Biochemist: The target is an ATP-binding protein from Thermomonosporaceae, possibly just one domain of it: MGGAVPEVWISAADGCDMVRADAVVMFRMDHTGRLTAQLRDEAKVSVTLLEGSSGSGHPPADFHRRLARAIAELADSSGAHLIRAESTDGAWSWISEAL

The starting nanobody, numbered sequentially along its chain, is: QVQLQESGGGLVQAGGSLRLSCAASGNVRIILFTGWYRQAPGKERELVASIIISGRIDYADSVKGRFTISRDNAKNTVYLQMNSLKPEDTAVYYCAAGRLSFSGPNPVSESSVRYWGQGTQVTVSS

Modelled complex:
Amino acid sequence: MGGAVPEVWISAADGCDMVRADAVVMFRMDHTGRLTAQLRDEAKVSVTLLEGSSGSGHPPADFHRRLARAIAELADSSGAHLIRAESTDGAWSWISEAL
Amino acid sequence: QVQLQESGGGLVQAGGSLRLSCAASGNVRIILFTGWYRQAPGKERELVASIIISGRIDYADSVKGRFTISRDNAKNTVYLQMNSLKPEDTAVYYCAAGRLSFSGPNPVSESSVRYWGQGTQVTVSS
């Protein structure tokens, strides 16, 4: 086996970009609910995965930890997957779909 | 389009065993988890057991040690082996399949179910 890692992608906040999970070296979550991913490159590019807000409706404080768990769960799966955040009736989750 | 067909329900005495089957057909590649839910009269539907595409399994506390979920990928079929059945296990059992949802300790959520079977009755007499 060539040691292939399943392709896990994460949807960026604007819905226009996808980020490979294995390109991320750090997730940062701030007090406004903004979540960013720092990419493994020399420019240290960061991608916003969730926009922050000044109001209510923030994701849970551990939401970035849940993202790391979702990535780890899919690492043993075949095929390509897309992870995106969803909020339904104030309940936040990371949803994974097959590509 | 995915179809789920349950089988294996019925009447059994307390202490007995049943094996439920859920056969999936159609575009099965989009299924990321398969699980069993149950609903007793007057109660909310509850997750009993689930298996996700990585092979990770979760059970409700009320069935741990008595029920076993398993999967046969060649047949696109998921099984629920139910041993040491109790009258409180009496319910309609539904096969469910859908997307993964990572919200806290539970790897699946009823809101991420996309396909339901029609249900199979399990009745455990004392």

Structural biologist: All structures and effects on binding here are computed by a model, not measured in a laboratory.

Biochemist: I need a binder at least as good as the start. Does I52H/L100I/G104N clear that bar?

Structural biologist: No, it is predicted to fall short. These swaps in CDR2 and CDR3 add an imidazole, a beta branch and an amide. Neither design docks convincingly, so contacts cannot explain the drop.

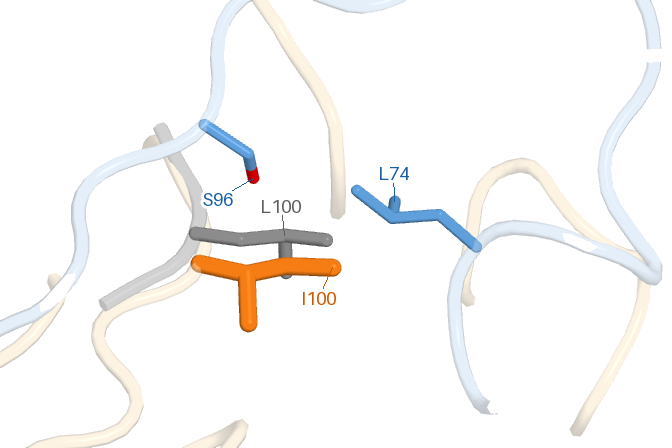
L100I near target Leu74 and Ser96, with the old side chain gray, the new one orange and target residues blue. Dashes in these pictures mark polar contacts in a single prediction; only those that persist from model to model count as bonds in the text.

Biochemist: Tag I53L/S54A/F102W as better, worse or a tie.

Structural biologist: Worse, by prediction. CDR2 gets a reshaped aliphatic side chain and loses a hydroxyl, while CDR3 gains a larger ring. There is still no reliable pose to interpret.

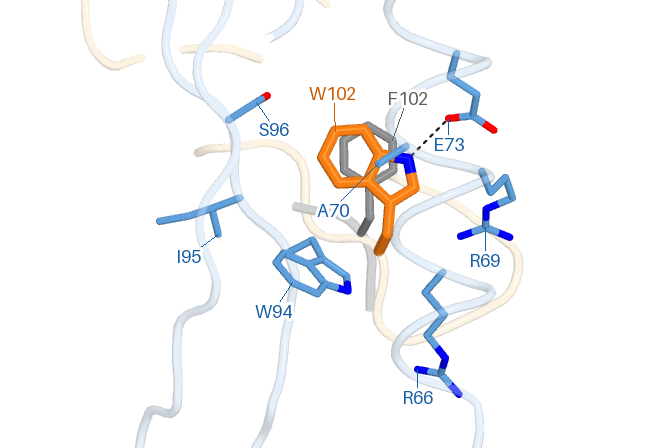
F102W with target Arg66, Arg69, Ala70, Glu73 and Trp94 to Ser96.

Biochemist: Does S54T/F102L/G104Y reduce affinity?

Structural biologist: Yes, predicted affinity drops. CDR2 gains a methyl group, and CDR3 gives up one ring but acquires another in place of a flexible glycine. The docking remains uncertain.

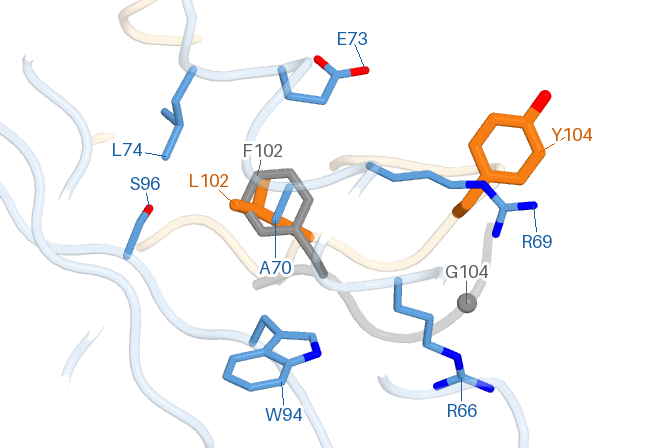
F102L/G104Y with target Arg66, Arg69, Ala70, Glu73, Leu74, Trp94 and Ser96.

Biochemist: Is the effect of L32A/R99K/S101W positive, negative or null?

Structural biologist: Negative, in the model. Trimming CDR1, exchanging one positive residue for another and adding bulk to CDR3 yields no settled pose. The start remains the incumbent.

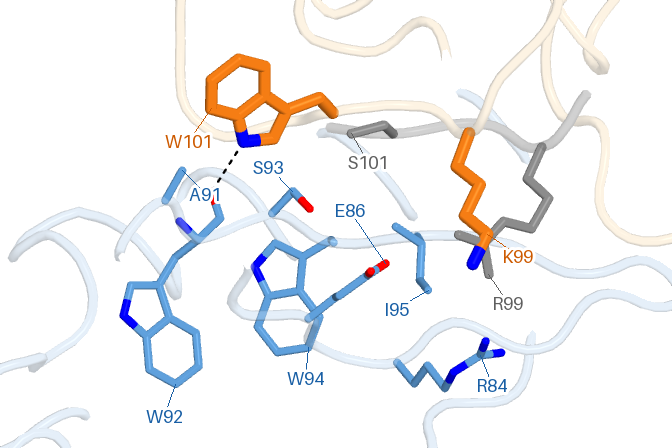
R99K/S101W with target Arg84, Glu86 and Ala91 to Ile95.

Biochemist: Could L32Y/I52T/F102W weaken the interaction?

Structural biologist: Unlikely; it should strengthen it greatly, and a convincing predicted pose emerges. The binder's Tyr32, in CDR1, lies against target Leu74, His81 and Ser96 to Ala98, hydrogen bonding to His81 and the backbone of Glu97 and Ala98. Its Trp102, in CDR3, rests between the target's helix, at Arg69, Ala70, Glu73 and Leu74, and a strand, at Trp94 and Ser96, pairing backbones with Trp94. Binder Thr52 only grazes target Glu73.

Tyrosine offers a ring and hydroxyl that leucine lacks, and tryptophan covers more surface than phenylalanine. Yet Trp102 appeared earlier, with other swaps, without success, so the credit belongs to the combination. This is the new incumbent.

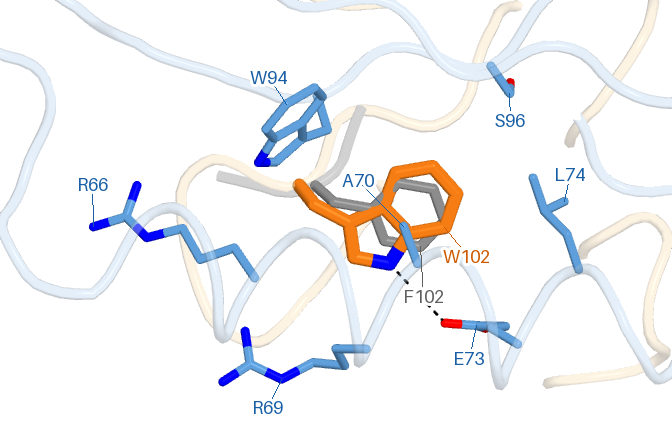
F102W with target Arg66, Arg69, Ala70, Glu73, Leu74, Trp94 and Ser96.

Biochemist: Does R56I/S103R/G104S at least match the incumbent?

Structural biologist: No, it is predicted to fall far short, with no dependable pose. The binder's Ser103 sits against target Ser93 and hydrogen bonds through its backbone to target Arg66, so an arginine there may bring crowding and repulsion. Binder Arg56 and Gly104 only brush the helix, but their swaps could contribute.

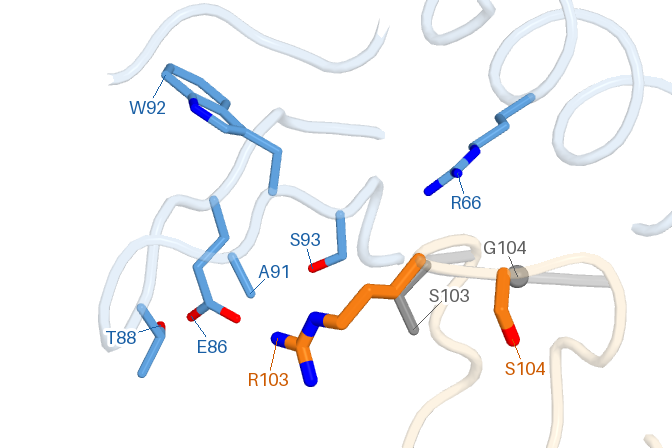
S103R/G104S with target Arg66, Glu86, Thr88 and Ala91 to Ser93.

Biochemist: Better, worse or a tie for Y32L/W102F/P105D?

Structural biologist: Much worse in the prediction, and the pose dissolves. Both aromatic positions revert, giving up the tyrosine's hydrogen bonds and the tryptophan's broad surface. That seems likelier to matter than replacing binder Pro105, which just skims target Arg69.

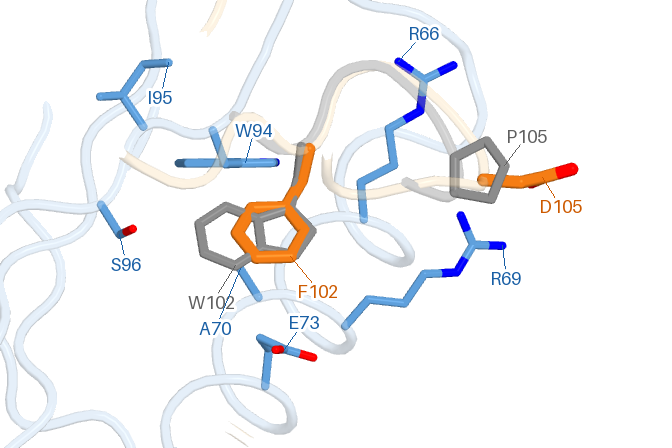
W102F/P105D with target Arg66, Arg69, Ala70, Glu73 and Trp94 to Ser96.

Biochemist: Does I30A/Y32I lower affinity?

Structural biologist: Yes, computed affinity falls sharply, and the docking becomes unreliable. Binder Ile30 hardly reaches target Ala98, so I suspect position 32. Isoleucine is hydrophobic, but its side chain cannot hydrogen bond to target His81 or the nearby backbone.

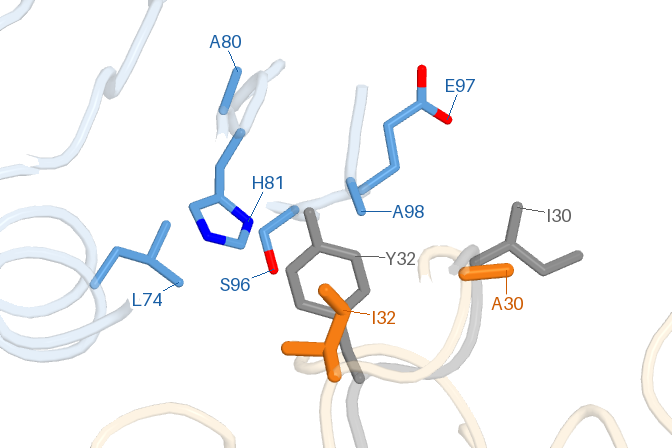
I30A/Y32I with target Leu74, Ala80, His81 and Ser96 to Ala98.

Biochemist: Is Y32K/S101L positive, negative or null?

Structural biologist: Strongly negative in the model, with no stable placement. Lysine can donate hydrogen bonds but has no flat ring to lay against target Leu74 and His81. Leucine also removes the hydroxyl linking binder Ser101 to target Ser93. Either loss could be responsible.

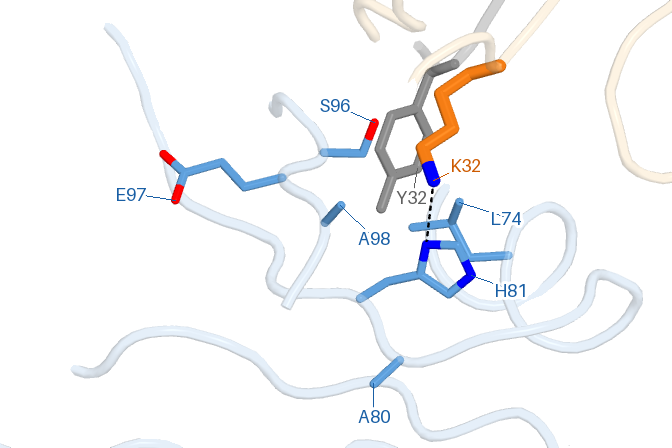
Y32K with target Leu74, Ala80, His81 and Ser96 to Ala98.

Biochemist: Could I30T/I57T/S103G weaken binding?

Structural biologist: Unlikely; it is expected to strengthen it, and it becomes the incumbent. Binder residue 30 still grazes target Ala98, and 57 makes no lasting contact. Gly103 gives up the packing on target Ser93 but keeps the backbone bond to Arg66. Glycine may ease the loop's turn, and the threonines reduce exposed hydrophobic surface, but the contacts do not explain the gain.

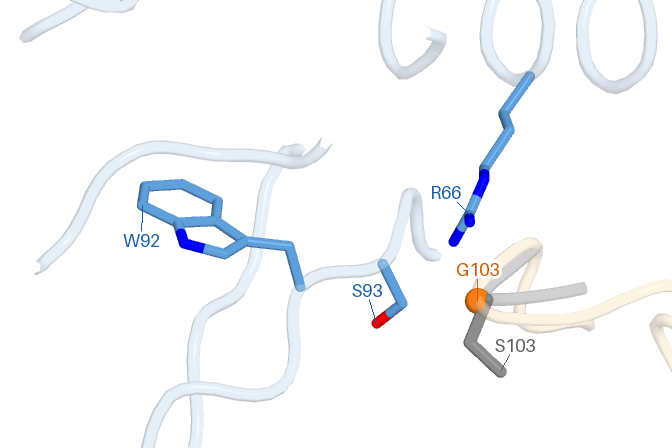
S103G with target Arg66, Trp92 and Ser93.

Biochemist: Does T30A/R99L/L100D clear the bar now?

Structural biologist: No, it misses widely in the prediction and loses its pose. Binder Arg99 lies on target Ile95 and forms a salt bridge with Glu86, despite the nearby positive Arg84. Leucine cannot keep that bridge. Binder Leu100 rests on target Glu73 while its backbone bonds to Ser96, so aspartate would probably put two acids together. Residue 30 is peripheral.

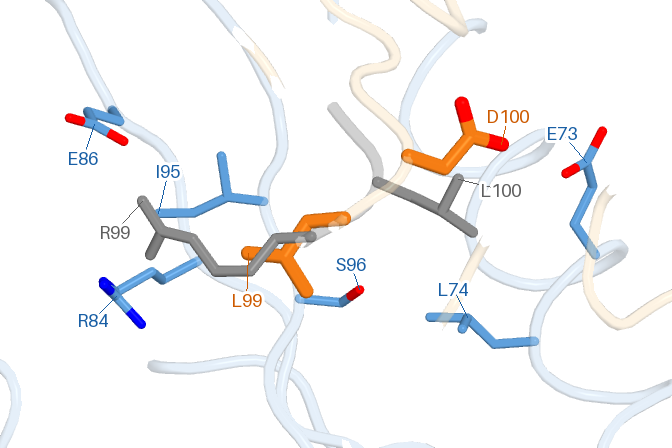
R99L/L100D with target Glu73, Leu74, Arg84, Glu86, Ile95 and Ser96.

Biochemist: How would you tag P105D/R114Q?

Structural biologist: A predicted tie, so the incumbent stays. Neither CDR3 position contacts the target consistently, before or after, which may be why the shift toward negative charge is tolerated.

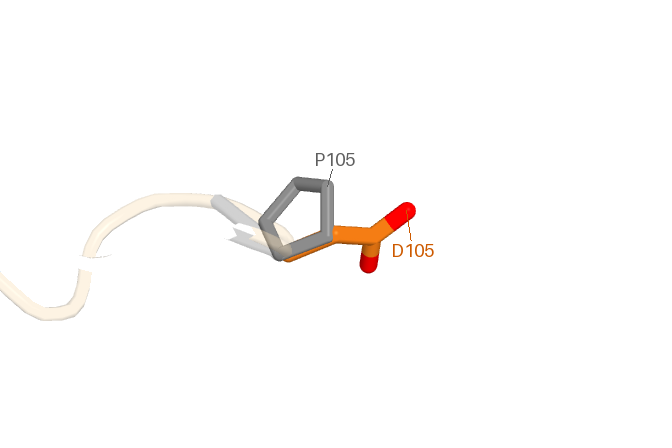
P105D, with no target residue close enough to draw.

Biochemist: Does L100I/S101G/G103D reduce affinity?

Structural biologist: Yes, predicted affinity plunges, with no trustworthy pose left. These binder positions run along the target's strand. Isoleucine branches beside the backbone that bonds to target Ser96, glycine removes the hydroxyl that reaches Ser93, and aspartate restricts the loop near Arg66. Their effects cannot be separated.

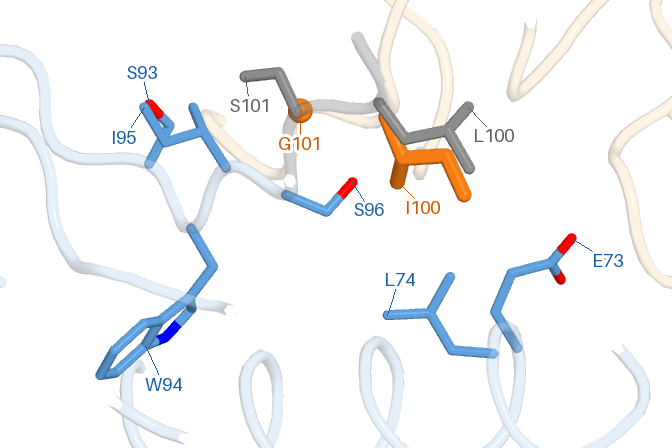
L100I/S101G with target Glu73, Leu74 and Ser93 to Ser96.

Biochemist: Is Y32L/W102F positive, negative or null?

Structural biologist: Heavily negative, as modelled, and the docking is lost. Only the binder's two aromatic positions change, so the pair matters, though their individual shares are unknown. The retained Thr52 cannot make up for their contacts across the target's helix and strands.

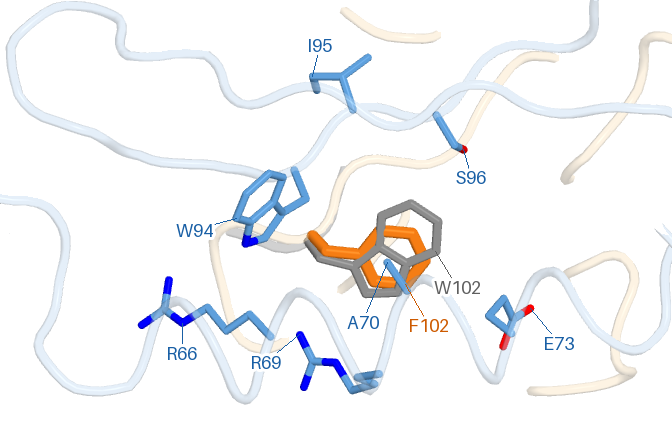
W102F with target Arg66, Arg69, Ala70, Glu73 and Trp94 to Ser96.

Biochemist: Could T52I/R99N/G103D weaken the interaction?

Structural biologist: Yes, it likely weakens it, although the predicted pose survives. Binder Thr52 hydrogen bonds to target Glu73 in the incumbent, whereas isoleucine merely leans on it. The shorter, neutral Asn99 loses the bridge to target Glu86 and only brushes Ile95 and Ser96.

Binder Asp103 keeps the backbone bond to target Arg66 and touches Ser93, so aspartate there need not abolish docking. Binder Ser54 also gains a backbone bond to target Ser77, but the lost polar contacts seem to count for more.

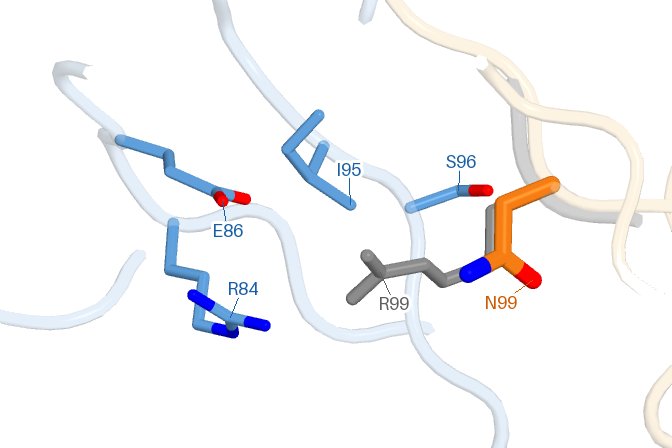
R99N with target Arg84, Glu86, Ile95 and Ser96.

Biochemist: Is W102K/G103Q at least as good as the incumbent?

Structural biologist: No, it is computed to be far weaker, with no clear pose. A thin, charged lysine probably cannot fill the tryptophan's place between target Ala70, Leu74 and Trp94, and it would sit near the positive Arg69. Glutamine at binder position 103 may add crowding.

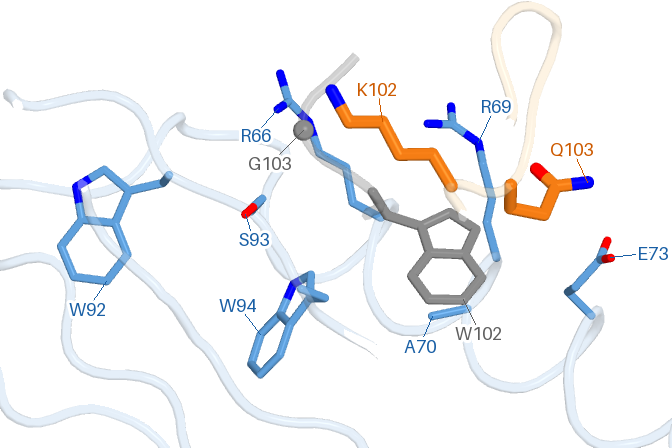
W102K/G103Q laid onto the earlier design's pose, with target Arg66, Arg69, Ala70, Glu73 and Trp92 to Trp94.

Biochemist: Tag S112D/R114Q: better, worse or tie?

Structural biologist: Better, by prediction, and it takes over as incumbent. Neither CDR3 position touches the target steadily in either design. Elsewhere, binder Arg99 no longer sits close to the like-charged target Arg84, which may help, though any link is indirect. R114Q also featured in the tie, so Asp112 may contribute, but it is never tried alone.

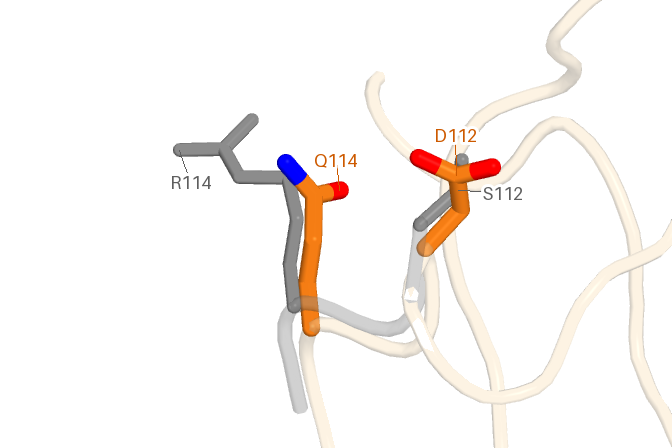
S112D/R114Q, with no target residue close enough to draw.

Biochemist: Does I53F/L100Q/G103N reduce affinity?

Structural biologist: Yes, predicted affinity drops steeply, even though the binder still docks. Its Phe53 spreads from the isoleucine's contact with target Ser77 onto Glu73 and Leu74. Its Gln100 trades packing on Glu73 for a hydrogen bond, keeping the backbone pairing with Ser96 but losing another bond to that residue. Its Asn103 touches target Ser93 but loses Arg66.

Meanwhile, binder Thr52 and Ser54 lose their bonds to Glu73, and Ser101 loses its bond to Ser93. The new side chains appear to disturb a network worth more than the contacts they add.

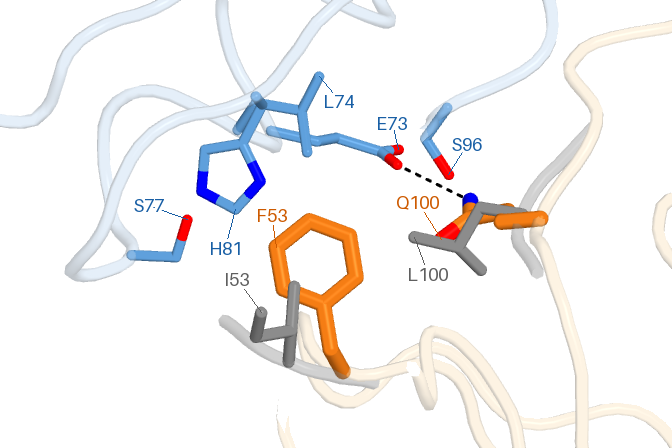
I53F/L100Q with target Glu73, Leu74, Ser77, His81 and Ser96.

Biochemist: Which design is best overall?

Structural biologist: The one carrying I30T/L32Y/I52T/I57T/F102W/S103G/S112D/R114Q. It is predicted to bind far better than the start, with a confidently modelled interface: QVQLQESGGGLVQAGGSLRLSCAASGNVRTIYFTGWYRQAPGKERELVASITISGRTDYADSVKGRFTISRDNAKNTVYLQMNSLKPEDTAVYYCAAGRLSWGGPNPVSESDVQYWGQGTQVTVSS

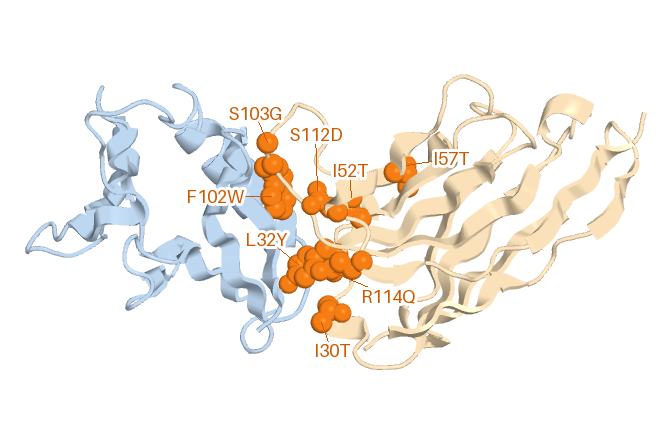
The final complex, with the target pale blue, the binder pale orange and side chains that differ from the start as orange spheres.

Biochemist: What does this target want from a binder?

Structural biologist: The predictions favor two large aromatics on the binder: Tyr32, combining packing with hydrogen bonds around target His81 and Glu97, and Trp102, spanning the helix and strand. They favor a CDR3 that pairs backbones with target Trp94 and Ser96, with the long, positive Arg99 reaching Glu86, hydrophobic Leu100 against Glu73, small, polar Ser101 meeting Ser93, and Gly103 offering its backbone to Arg66.

In CDR2, the final model surrounds target Glu73 with hydroxyls from Thr52 and Ser54 and a salt bridge from Arg56, while Ile53 rests on target Ser77. In CDR1, Arg29 bonds to the backbone of target Leu99, though no variant tests it.

The predictions disfavor replacing either aromatic, removing those polar partners, or putting an acid at binder position 100 or bulk at 103. Positions away from the interface, such as 57, 105, 112 and 114, accept polar residues. Since every variant combines swaps, these preferences for single positions remain inferences.